User: The target is QuuD, a prophage antitermination protein Q homolog from Escherichia coli: MRDIQMVLERWGAWAANNHEDVTWSSIAAGFKGLITSKVKSRPQCCDDDAMIICGCMARLKKNNSDLHDLLVDYYVVGMTFMSLAGKHCCSDGYIGKRLQKAEGIIEGMLMALDIRLEMDIVVNNSN

The starting binder is this antibody Fv: VH: QVQLVQSGAEVKKPGASVKVSCKAFGYESTRAYIHWVRQAPGQGLEWVGWIYELIPLTNYAQKFQGRVTMTRDTSISTAYMELSRLRSDDTAVYYCARSENPRRPFDIWGQGTMVTVSS VL: DIQMTQSPSSVSASVGDRVTIACRASESIDDDLNWYQQRPGKAPQLLIYADDNLQSGVPSRFSGSGSGTDFTLTINSLQPEDFATYYCQQSDFGTSTFGGGTKLEIK

Predicted complex (target, then binder):
């Protein structure tokens, strides 16, 4: 099983550092001054992996824009569970469940397409 | 060897749509990007957009947003560009070209498809 | 979007001449400036990539240089087959932008 959280953390760092270059995706607008330095300093994935994840994110946006926005807010913008719970007027636990659902959808897309990422070696799937 | 072969010339009336195909030969990877570039008679090159073949992620030049659609059929290694609401200034040769990554050069080009829009 | 300004728009030269073509980006760019050659009636062909790297099979009389916003293509000792139109290009994830082209004509 792939460590999808580590994959999305590396993608998020890439997106945070390349957000002006990803205007074709839904993550471009509104990020000036909002992205934390913590996210930008994380290890990034390579460009090829990033483009694959961007494709999955674009597909998620078409099918469930709320889950798409949640992944962006968490992995690219760097919002905490507390901030997300406040933004969505819900509990931290609900945010965690919604994140896990969104993560599972992205992993399912990768699995259905039989995609191997370069970062799969780096993040070391357990099990 | 690797090559891109495009569909034949098209003559269209204003207001119609055109769909140009670009078939890839000699490579097995779907991790390539197919770009579309047009050239009006006597003019320079104008980038239209790209499609990622592995996952149909697209990116279009602002000028073509809302009029262009890029698709692909991986089972026949073919990418498509459809341009709608044609007008006379859409008359051009339309090229497809391949890159490994949008930041990399266009290393393989199709032969071009002439699209003529006239009353 | 980055604007690519190419100069001159045309140049007349003789076989054996040295020609320099300029390309200027509206803002600083990294290693993503490419040069293409287009012969009449043909599709463009990659000549130089990442500012100064010759594509396989390209004669050594071609060279690229520059950084930041200002880039040049130089052709030393022009040959008859070099009379064509040349385009610079910035390739990027967001957009890809071509210069206006430079037509190199035999004098």
């Amino acid at each position: 099983m792939r460590d999808i959280q580590m994959v999305l953390e590396r993608w998020g760092a890439w997106a945070a550092n390349n957000h002006e270059d990803v205007t074709w995706s839904s993550i471009a607008a509104g990020f000036k001054g909002l992205i934390t330095s913590k996210v930008k300093s994380r290890p990034q994935c390579c460009d090829d992996d990033a483009m694959i994840i961007c494709g999955c994110m674009a597909r998620l946006k078409k099918n469930n824009s709320d889950l798409h926005d949640l992944l962006v807010d968490y992995y690219v913008v760097g919002m905490t569970f507390m901030s997300l719970a406040g933004k969505h007027c819900c509990s931290d636990g609900y945010i965690g469940k919604r994140l896990q659902k969104a993560e599972g959808i992205i992993e399912g897309m990768l699995m259905a397409l039989d995609i191997r990422l370069e970062m799969d070696i780096v993040v070391n799937n357990s099990n | 060897q690797v090559q891109l072969v495009q569909s034949g010339a098209e003559v269209k009336k204003p207001g119609a749509s055109v769909k140009v195909s670009c078939k890839a030969f000699g490579y097995e990877s779907t991790r390539a990007y197919i770009h579309w570039v047009r050239q009006a008679p006597g003019q320079g090159l104008e980038w239209v957009g790209w499609i990622y073949e592995l996952i149909p992620l697209t990116n279009y030049a602002q000028k073509f947003q809302g009029r262009v659609t890029m698709t692909r059929d991986t089972s026949i290694s073919t990418a498509y560009m459809e341009l709608s609401r044609l007008r006379s200034d859409d008359t051009a040769v339309y090229y497809c070209a391949r890159s490994e990554n949008p930041r990399r050069p266009f290393d393989i080009w199709g032969q071009g498809t002439m699209v003529t829009v006239s009353s | 979007d980055i604007q690519m300004t190419q100069s001159p728009s045309s140049v007349s030269a003789s076989v054996g001449d040295r020609v320099t073509i300029a390309c200027r980006a509206s803002e600083s760019i990294d290693d993503d400036l490419n040069w293409y050659q287009q012969r009449p009636g043909k599709a463009p062909q990659l000549l130089i990539y990442a500012d100064d790297n010759l594509q396989s099979g390209v004669p050594s009389r071609f060279s690229g240089s520059g950084s930041g916003t200002d880039f040049t293509l130089t052709i030393n000792s022009l040959q008859p087959e070099d009379f064509a139109t040349y385009y610079c290009q910035q390739s990027d994830f967001g957009t890809s932008t071509f210069g206006g082209g430079t037509k190199l004509e035999i004098k």

Where does it sit?

Advisor: On a mostly helical surface. HC and LC mark the binder's heavy and light chains, each numbered sequentially; residues without a chain label are the target's. HC CDR2 covers a hydrophobic patch around M51, I52 and G55, HC N101 hydrogen-bonds to D48, and LC F93 lies against W14, D21 and M51. All structures and binding outcomes here are computer predictions, not measurements.

User: The first trial changes HC Y to L at position 52, I to V at 55, L to Y at 57 and P to V at 102. True or false: predicted binding is weaker than at the start.

Advisor: False; it is predicted to be far tighter, and this becomes the baseline. Where proline made no steady contact, HC V102 touches D47 and M51 and has a backbone hydrogen bond to D48. HC Y57 trades W24 for M51, HC V55 gains a backbone bond to R59, and HC L52 keeps M51 and I52. HC Y33 also bonds to D48. The added hydrogen bonds may help, but no replacement is isolated.

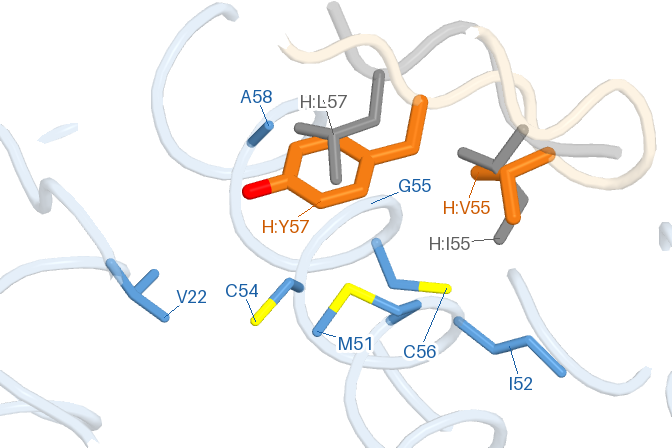
HC I to V at 55 and L to Y at 57, old side chains gray and new orange, with target M51, I52 and G55 in blue. Here and below, any dashes link polar atoms that lie close in one sampled model; the description keeps to bonds found in a majority of the models.

User: Would LC D to Y at position 32 and G to F at 94 strengthen the grip?

Advisor: No, they probably weaken the predicted grip, so the baseline stays. LC Y32 makes no steady contact. Unlike glycine, LC F94 reaches W14 and M51, but LC F93 loses W14 and HC V102 loses its packing. The neighbouring rings may compete for one surface.

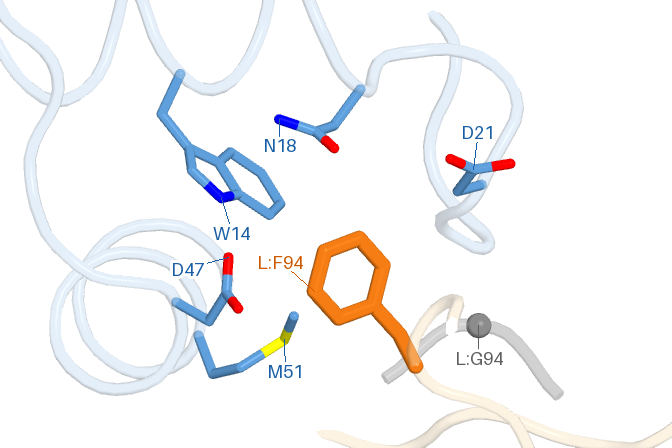
LC G to F at 94, with target W14, D21 and M51.

User: Does changing HC N to R at position 101 and V to D at 102, with LC D to G at 92 and F to S at 93, affect binding at all?

Advisor: Yes, it greatly weakens predicted binding, leaving no reliable pose. Two hydrophobic side chains that covered M51 are gone, and acidic D47 and D48 could repel HC D102.

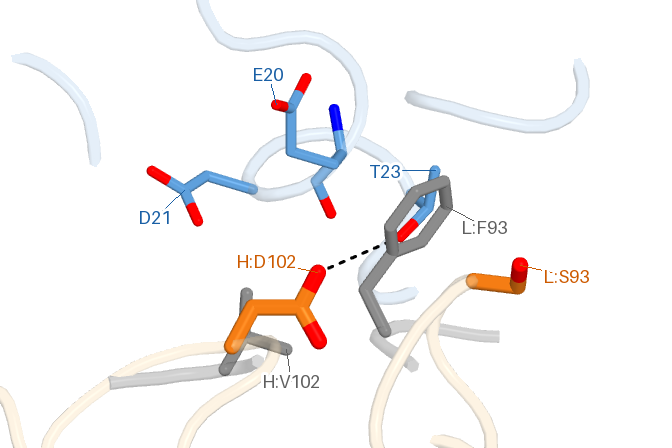
HC V to D at 102 and LC F to S at 93, overlaid near target E20, D21 and T23.

User: True or false: HC S to D at position 29 with R to Q at 31 binds less tightly than the baseline.

Advisor: True, as modelled. HC Q31 keeps arginine's hydrogen bond to the R116 backbone, and HC D29 finds no steady partner. The cost may be indirect, since HC L54 leaves I52 and LC F93 slips off D21 and V22.

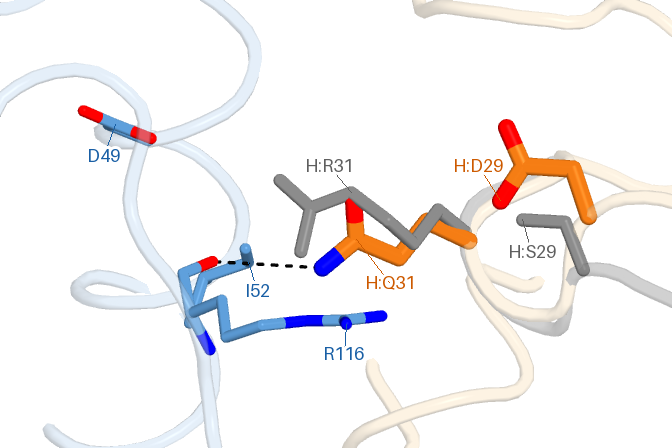
HC S to D at 29 and R to Q at 31, with target D49, I52 and R116.

User: Would HC L to N at position 52 and P to W at 56 tighten binding?

Advisor: No, predicted binding is far weaker and the pose changes. HC L52 lay against M51 and I52, whereas the polar asparagine bonds to D3; HC W56 holds nothing steadily. Lost hydrophobic packing or an altered loop shape could be responsible.

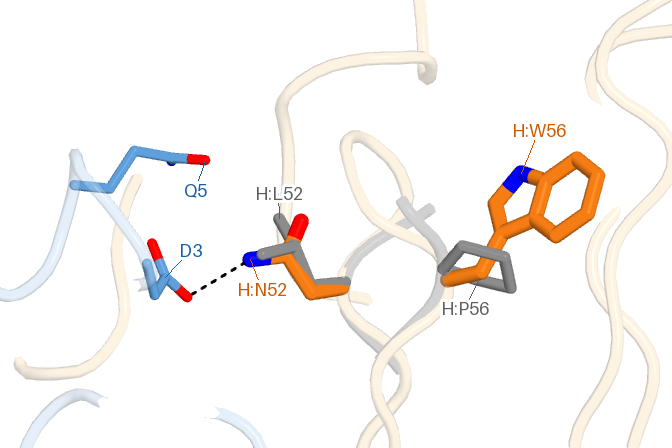
HC L to N at 52 and P to W at 56, overlaid near target D3 and Q5.

User: Does anything happen with HC L to I at position 54 and R to G at 103, plus LC F to S at 93 and T to P at 95?

Advisor: Yes, computed binding falls sharply, and the binder's placement is uncertain. The replacements remove both the HC R103 salt bridge to D47 and the LC ring on W14, plausibly two anchors.

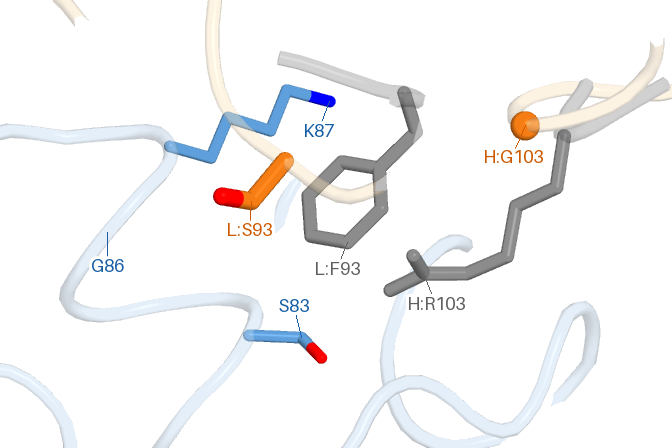
LC F to S at 93 and HC R to G at 103, overlaid near target S83, G86 and K87.

User: True or false: HC R to N at position 31 with LC F to T at 93 loosens binding.

Advisor: False; predicted binding is roughly equal, and the baseline stays. HC N31 loses the R116 bond, and LC T93 meets W24 instead of the W14 patch. The pose shifts, and new HC contacts with S26 and I27 may compensate.

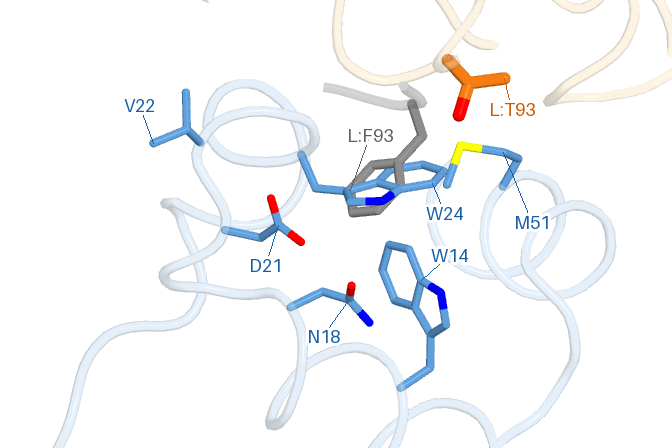
LC F to T at 93, with target W14, D21 and W24.

User: Would HC S to D at position 29, R to Q at 31 and L to I at 54, with LC G to F at 94, strengthen the grip?

Advisor: Yes, the predicted grip strengthens, making this the baseline. HC D29 gains a salt bridge to R116, and HC Q31 adds packing there. LC F94 covers W14, D21 and M51, while HC I54 gives up I52 and only grazes L113 and I115. Three of these replacements appeared in losing trials, so their value seems to depend on context.

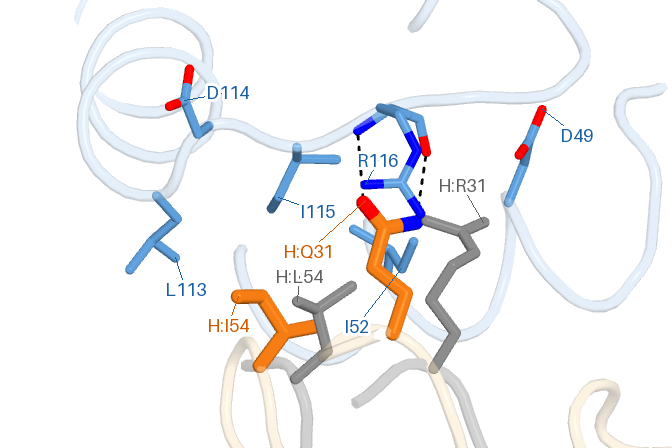
HC R to Q at 31 and L to I at 54, with target I52, I115 and R116.

User: Does changing HC V to Q at position 55 and Y to Q at 57 do anything?

Advisor: Yes, expected binding is much weaker, with no dependable pose. Valine and tyrosine covered M51, I52, C54 and G55, a largely nonpolar stretch that flexible, polar glutamines probably suit poorly.

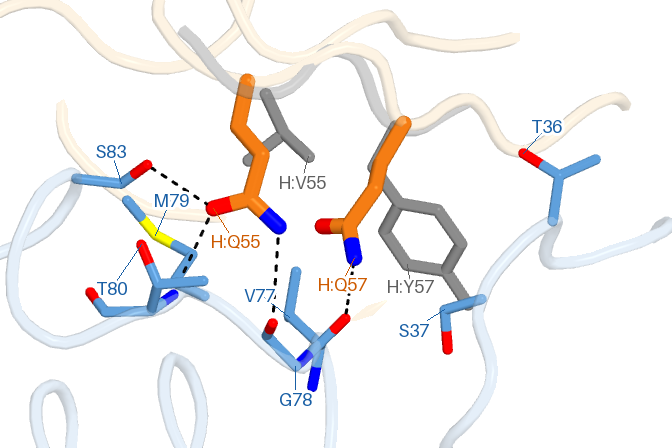
HC V to Q at 55 and Y to Q at 57, overlaid near target T36, V77 and M79.

User: True or false: HC Y to I at position 33 with V to I at 102 binds less tightly.

Advisor: True, far less tightly in the prediction. Both isoleucines still touch M51, but HC I33 lacks the hydroxyl to bond with D48, and HC I102 loses D47. The HC D29 salt bridge also goes. Hydrophobic contact alone seems insufficient here.

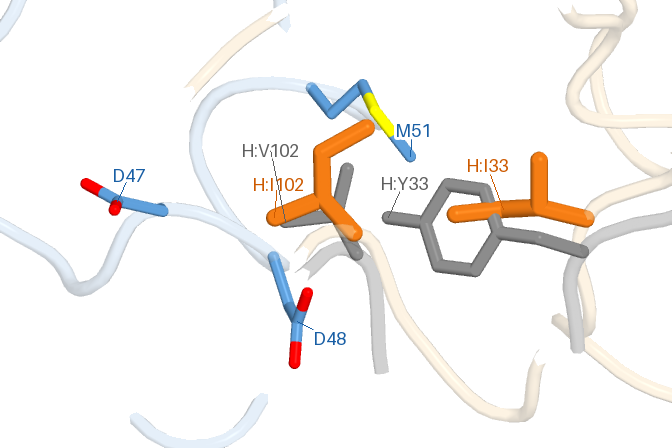
HC Y to I at 33 and V to I at 102, with target D47, D48 and M51.

User: Would HC Q to M at position 31, W to I at 50 and Y to I at 57, plus LC F to K at 94, improve the hold?

Advisor: No, the modelled hold is far weaker, and no clear pose emerges. Three aromatic rings around M51 vanish together, one replaced by a charge that is probably costly to bury.

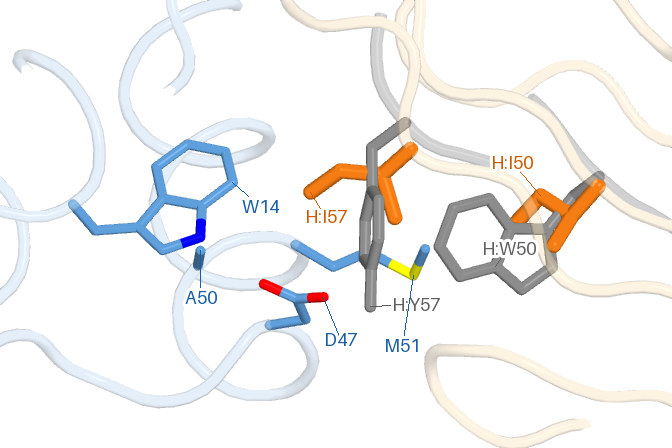
HC W to I at 50 and Y to I at 57, overlaid near target W14, D47 and M51.

User: Does HC D to Q at position 29 with LC F to N at 94 change binding at all?

Advisor: Yes, predicted binding strengthens slightly, and both join the baseline. HC Q29 loses the R116 salt bridge. LC N94 gives up W14 and M51 but hydrogen-bonds to the D21 backbone, while LC F93 regains V22. Less crowding between these neighbours may offset the losses.

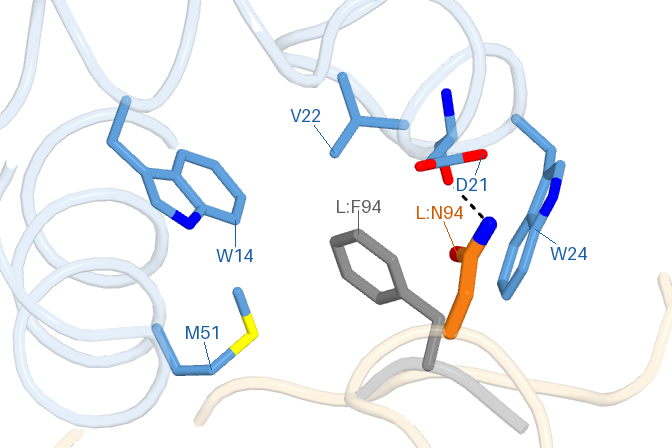
LC F to N at 94, with target W14, D21 and V22.

User: True or false: HC R to G at position 103 with LC F to S at 93 weakens binding.

Advisor: True; predicted binding is far weaker, without a trustworthy pose. The D47 salt bridge and the ring spanning W14 and M51 again disappear together, so their shares of the loss can't be separated.

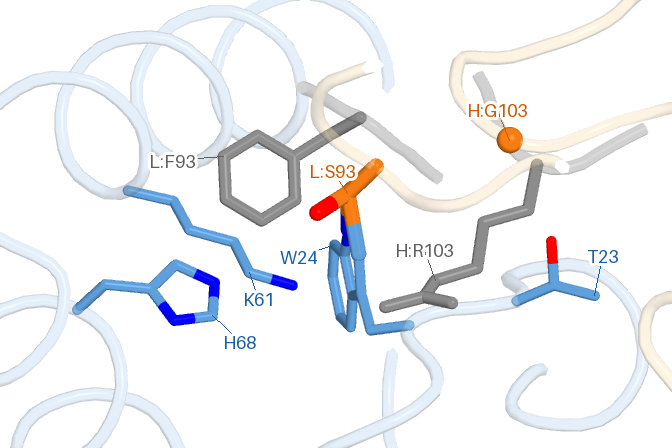
HC R to G at 103 and LC F to S at 93, overlaid near target T23, W24 and K61.

User: Would LC F to S at position 93 and N to F at 94 strengthen the grip?

Advisor: Yes, the computed grip is stronger, and this becomes the baseline. LC S93 has no lasting contact, but LC F94 takes over W14, D21, D47 and M51. One ring seems enough for this patch, which may be why serine is tolerated here.

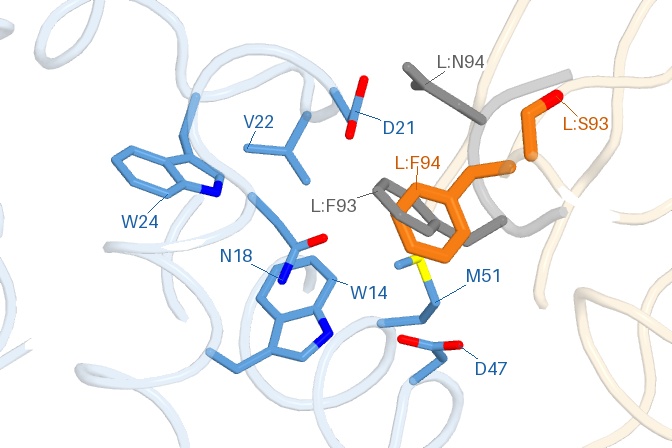
LC F to S at 93 and N to F at 94, with target W14, D21, D47 and M51.

User: Does changing HC Y to K at position 33, W to I at 50, I to L at 54 and Y to L at 57 matter?

Advisor: Yes, predicted binding drops steeply, and the pose is unresolved. The three lost rings all touched M51, and HC Y33 also bonded to D48. Lysine and smaller aliphatic side chains probably can't reproduce that fit.

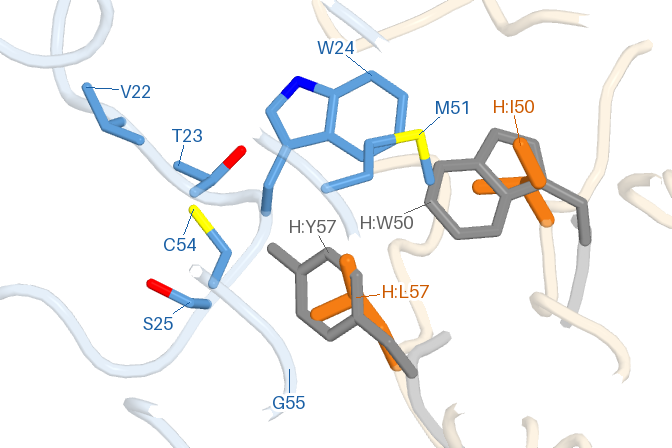
HC W to I at 50 and Y to L at 57, with target W24, M51 and C54.

User: True or false: HC Q to Y at position 31 with LC F to M at 94 binds less tightly than the baseline.

Advisor: True, it is predicted to bind less tightly. Local contacts don't explain it: LC M94 keeps the ring's partners, and HC Y31 keeps the R116 bond while adding I52. Elsewhere, HC I54 loses I115 and HC V55 loses its R59 bond, which may contribute.

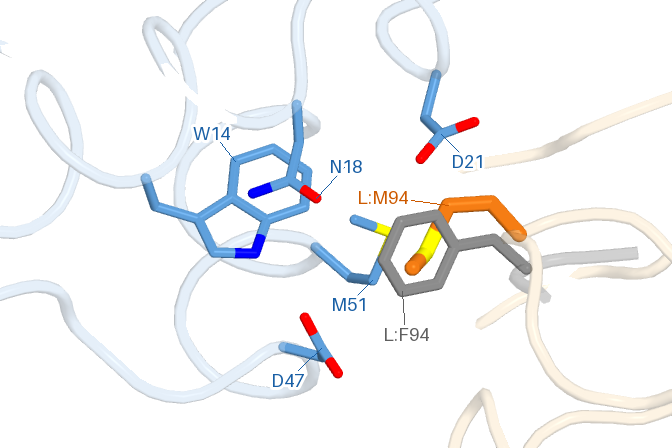
LC F to M at 94, with target W14, D47 and M51.

User: Would HC Q to S at position 31, V to Y at 55 and N to H at 101, with LC F to S at 94, tighten binding?

Advisor: No, expected binding is far weaker, with no settled placement. The ring on W14 and the asparagine bonding to D48 are removed, and tyrosine may be too bulky for valine's place against G55.

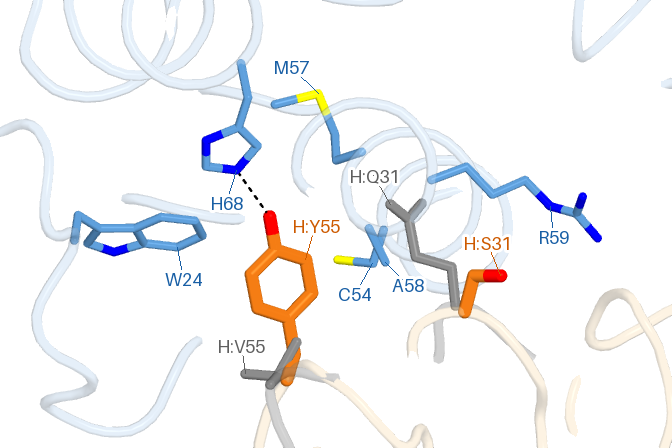
HC V to Y at 55 and Q to S at 31, overlaid near target W24, C54 and R59.

User: Which design is best overall, and what does this target want?

Advisor: The baseline carrying LC S93 and F94, predicted to bind far better than the start and with a confidently modelled interface: VH: QVQLVQSGAEVKKPGASVKVSCKAFGYEQTQAYIHWVRQAPGQGLEWVGWILEIVPYTNYAQKFQGRVTMTRDTSISTAYMELSRLRSDDTAVYYCARSENVRRPFDIWGQGTMVTVSS VL: DIQMTQSPSSVSASVGDRVTIACRASESIDDDLNWYQQRPGKAPQLLIYADDNLQSGVPSRFSGSGSGTDFTLTINSLQPEDFATYYCQQSDSFTSTFGGGTKLEIK

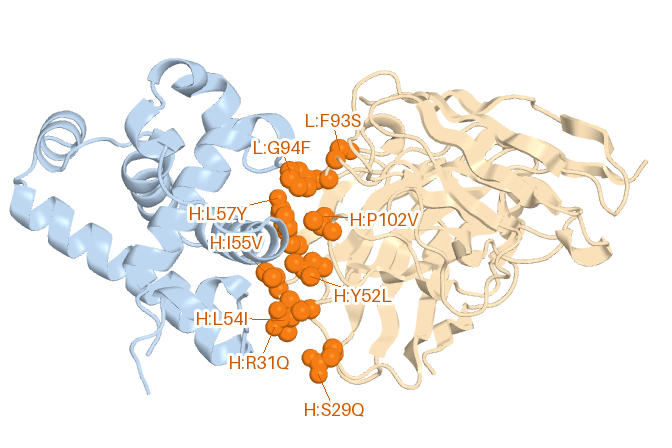
The final complex, target pale blue and binder pale orange, with side chains that differ from the start as orange spheres.

It also carries forward HC Q29, Q31, L52, I54, V55, Y57 and V102. Because replacements came in groups, individual roles are inferred.

The predictions favor surrounding M51 with aromatics at HC 33, 50 and 57 and aliphatic side chains at HC 52 and 102, with a compact hydrophobic residue at HC 55 against I52 and G55. They favor one LC CDR3 phenylalanine on W14, best at position 94 beside a small neighbour. Around that core they favor polar partners: HC Y33, N101 and the HC V102 backbone for D48, HC R103 for D47, and HC Q31 for the R116 backbone. A salt bridge to R116 appears dispensable.

They disfavor polar replacements on the hydrophobic face of HC CDR2, an acidic side chain facing D47 and D48, stripping the rings around M51, and losing the LC phenylalanine together with HC R103.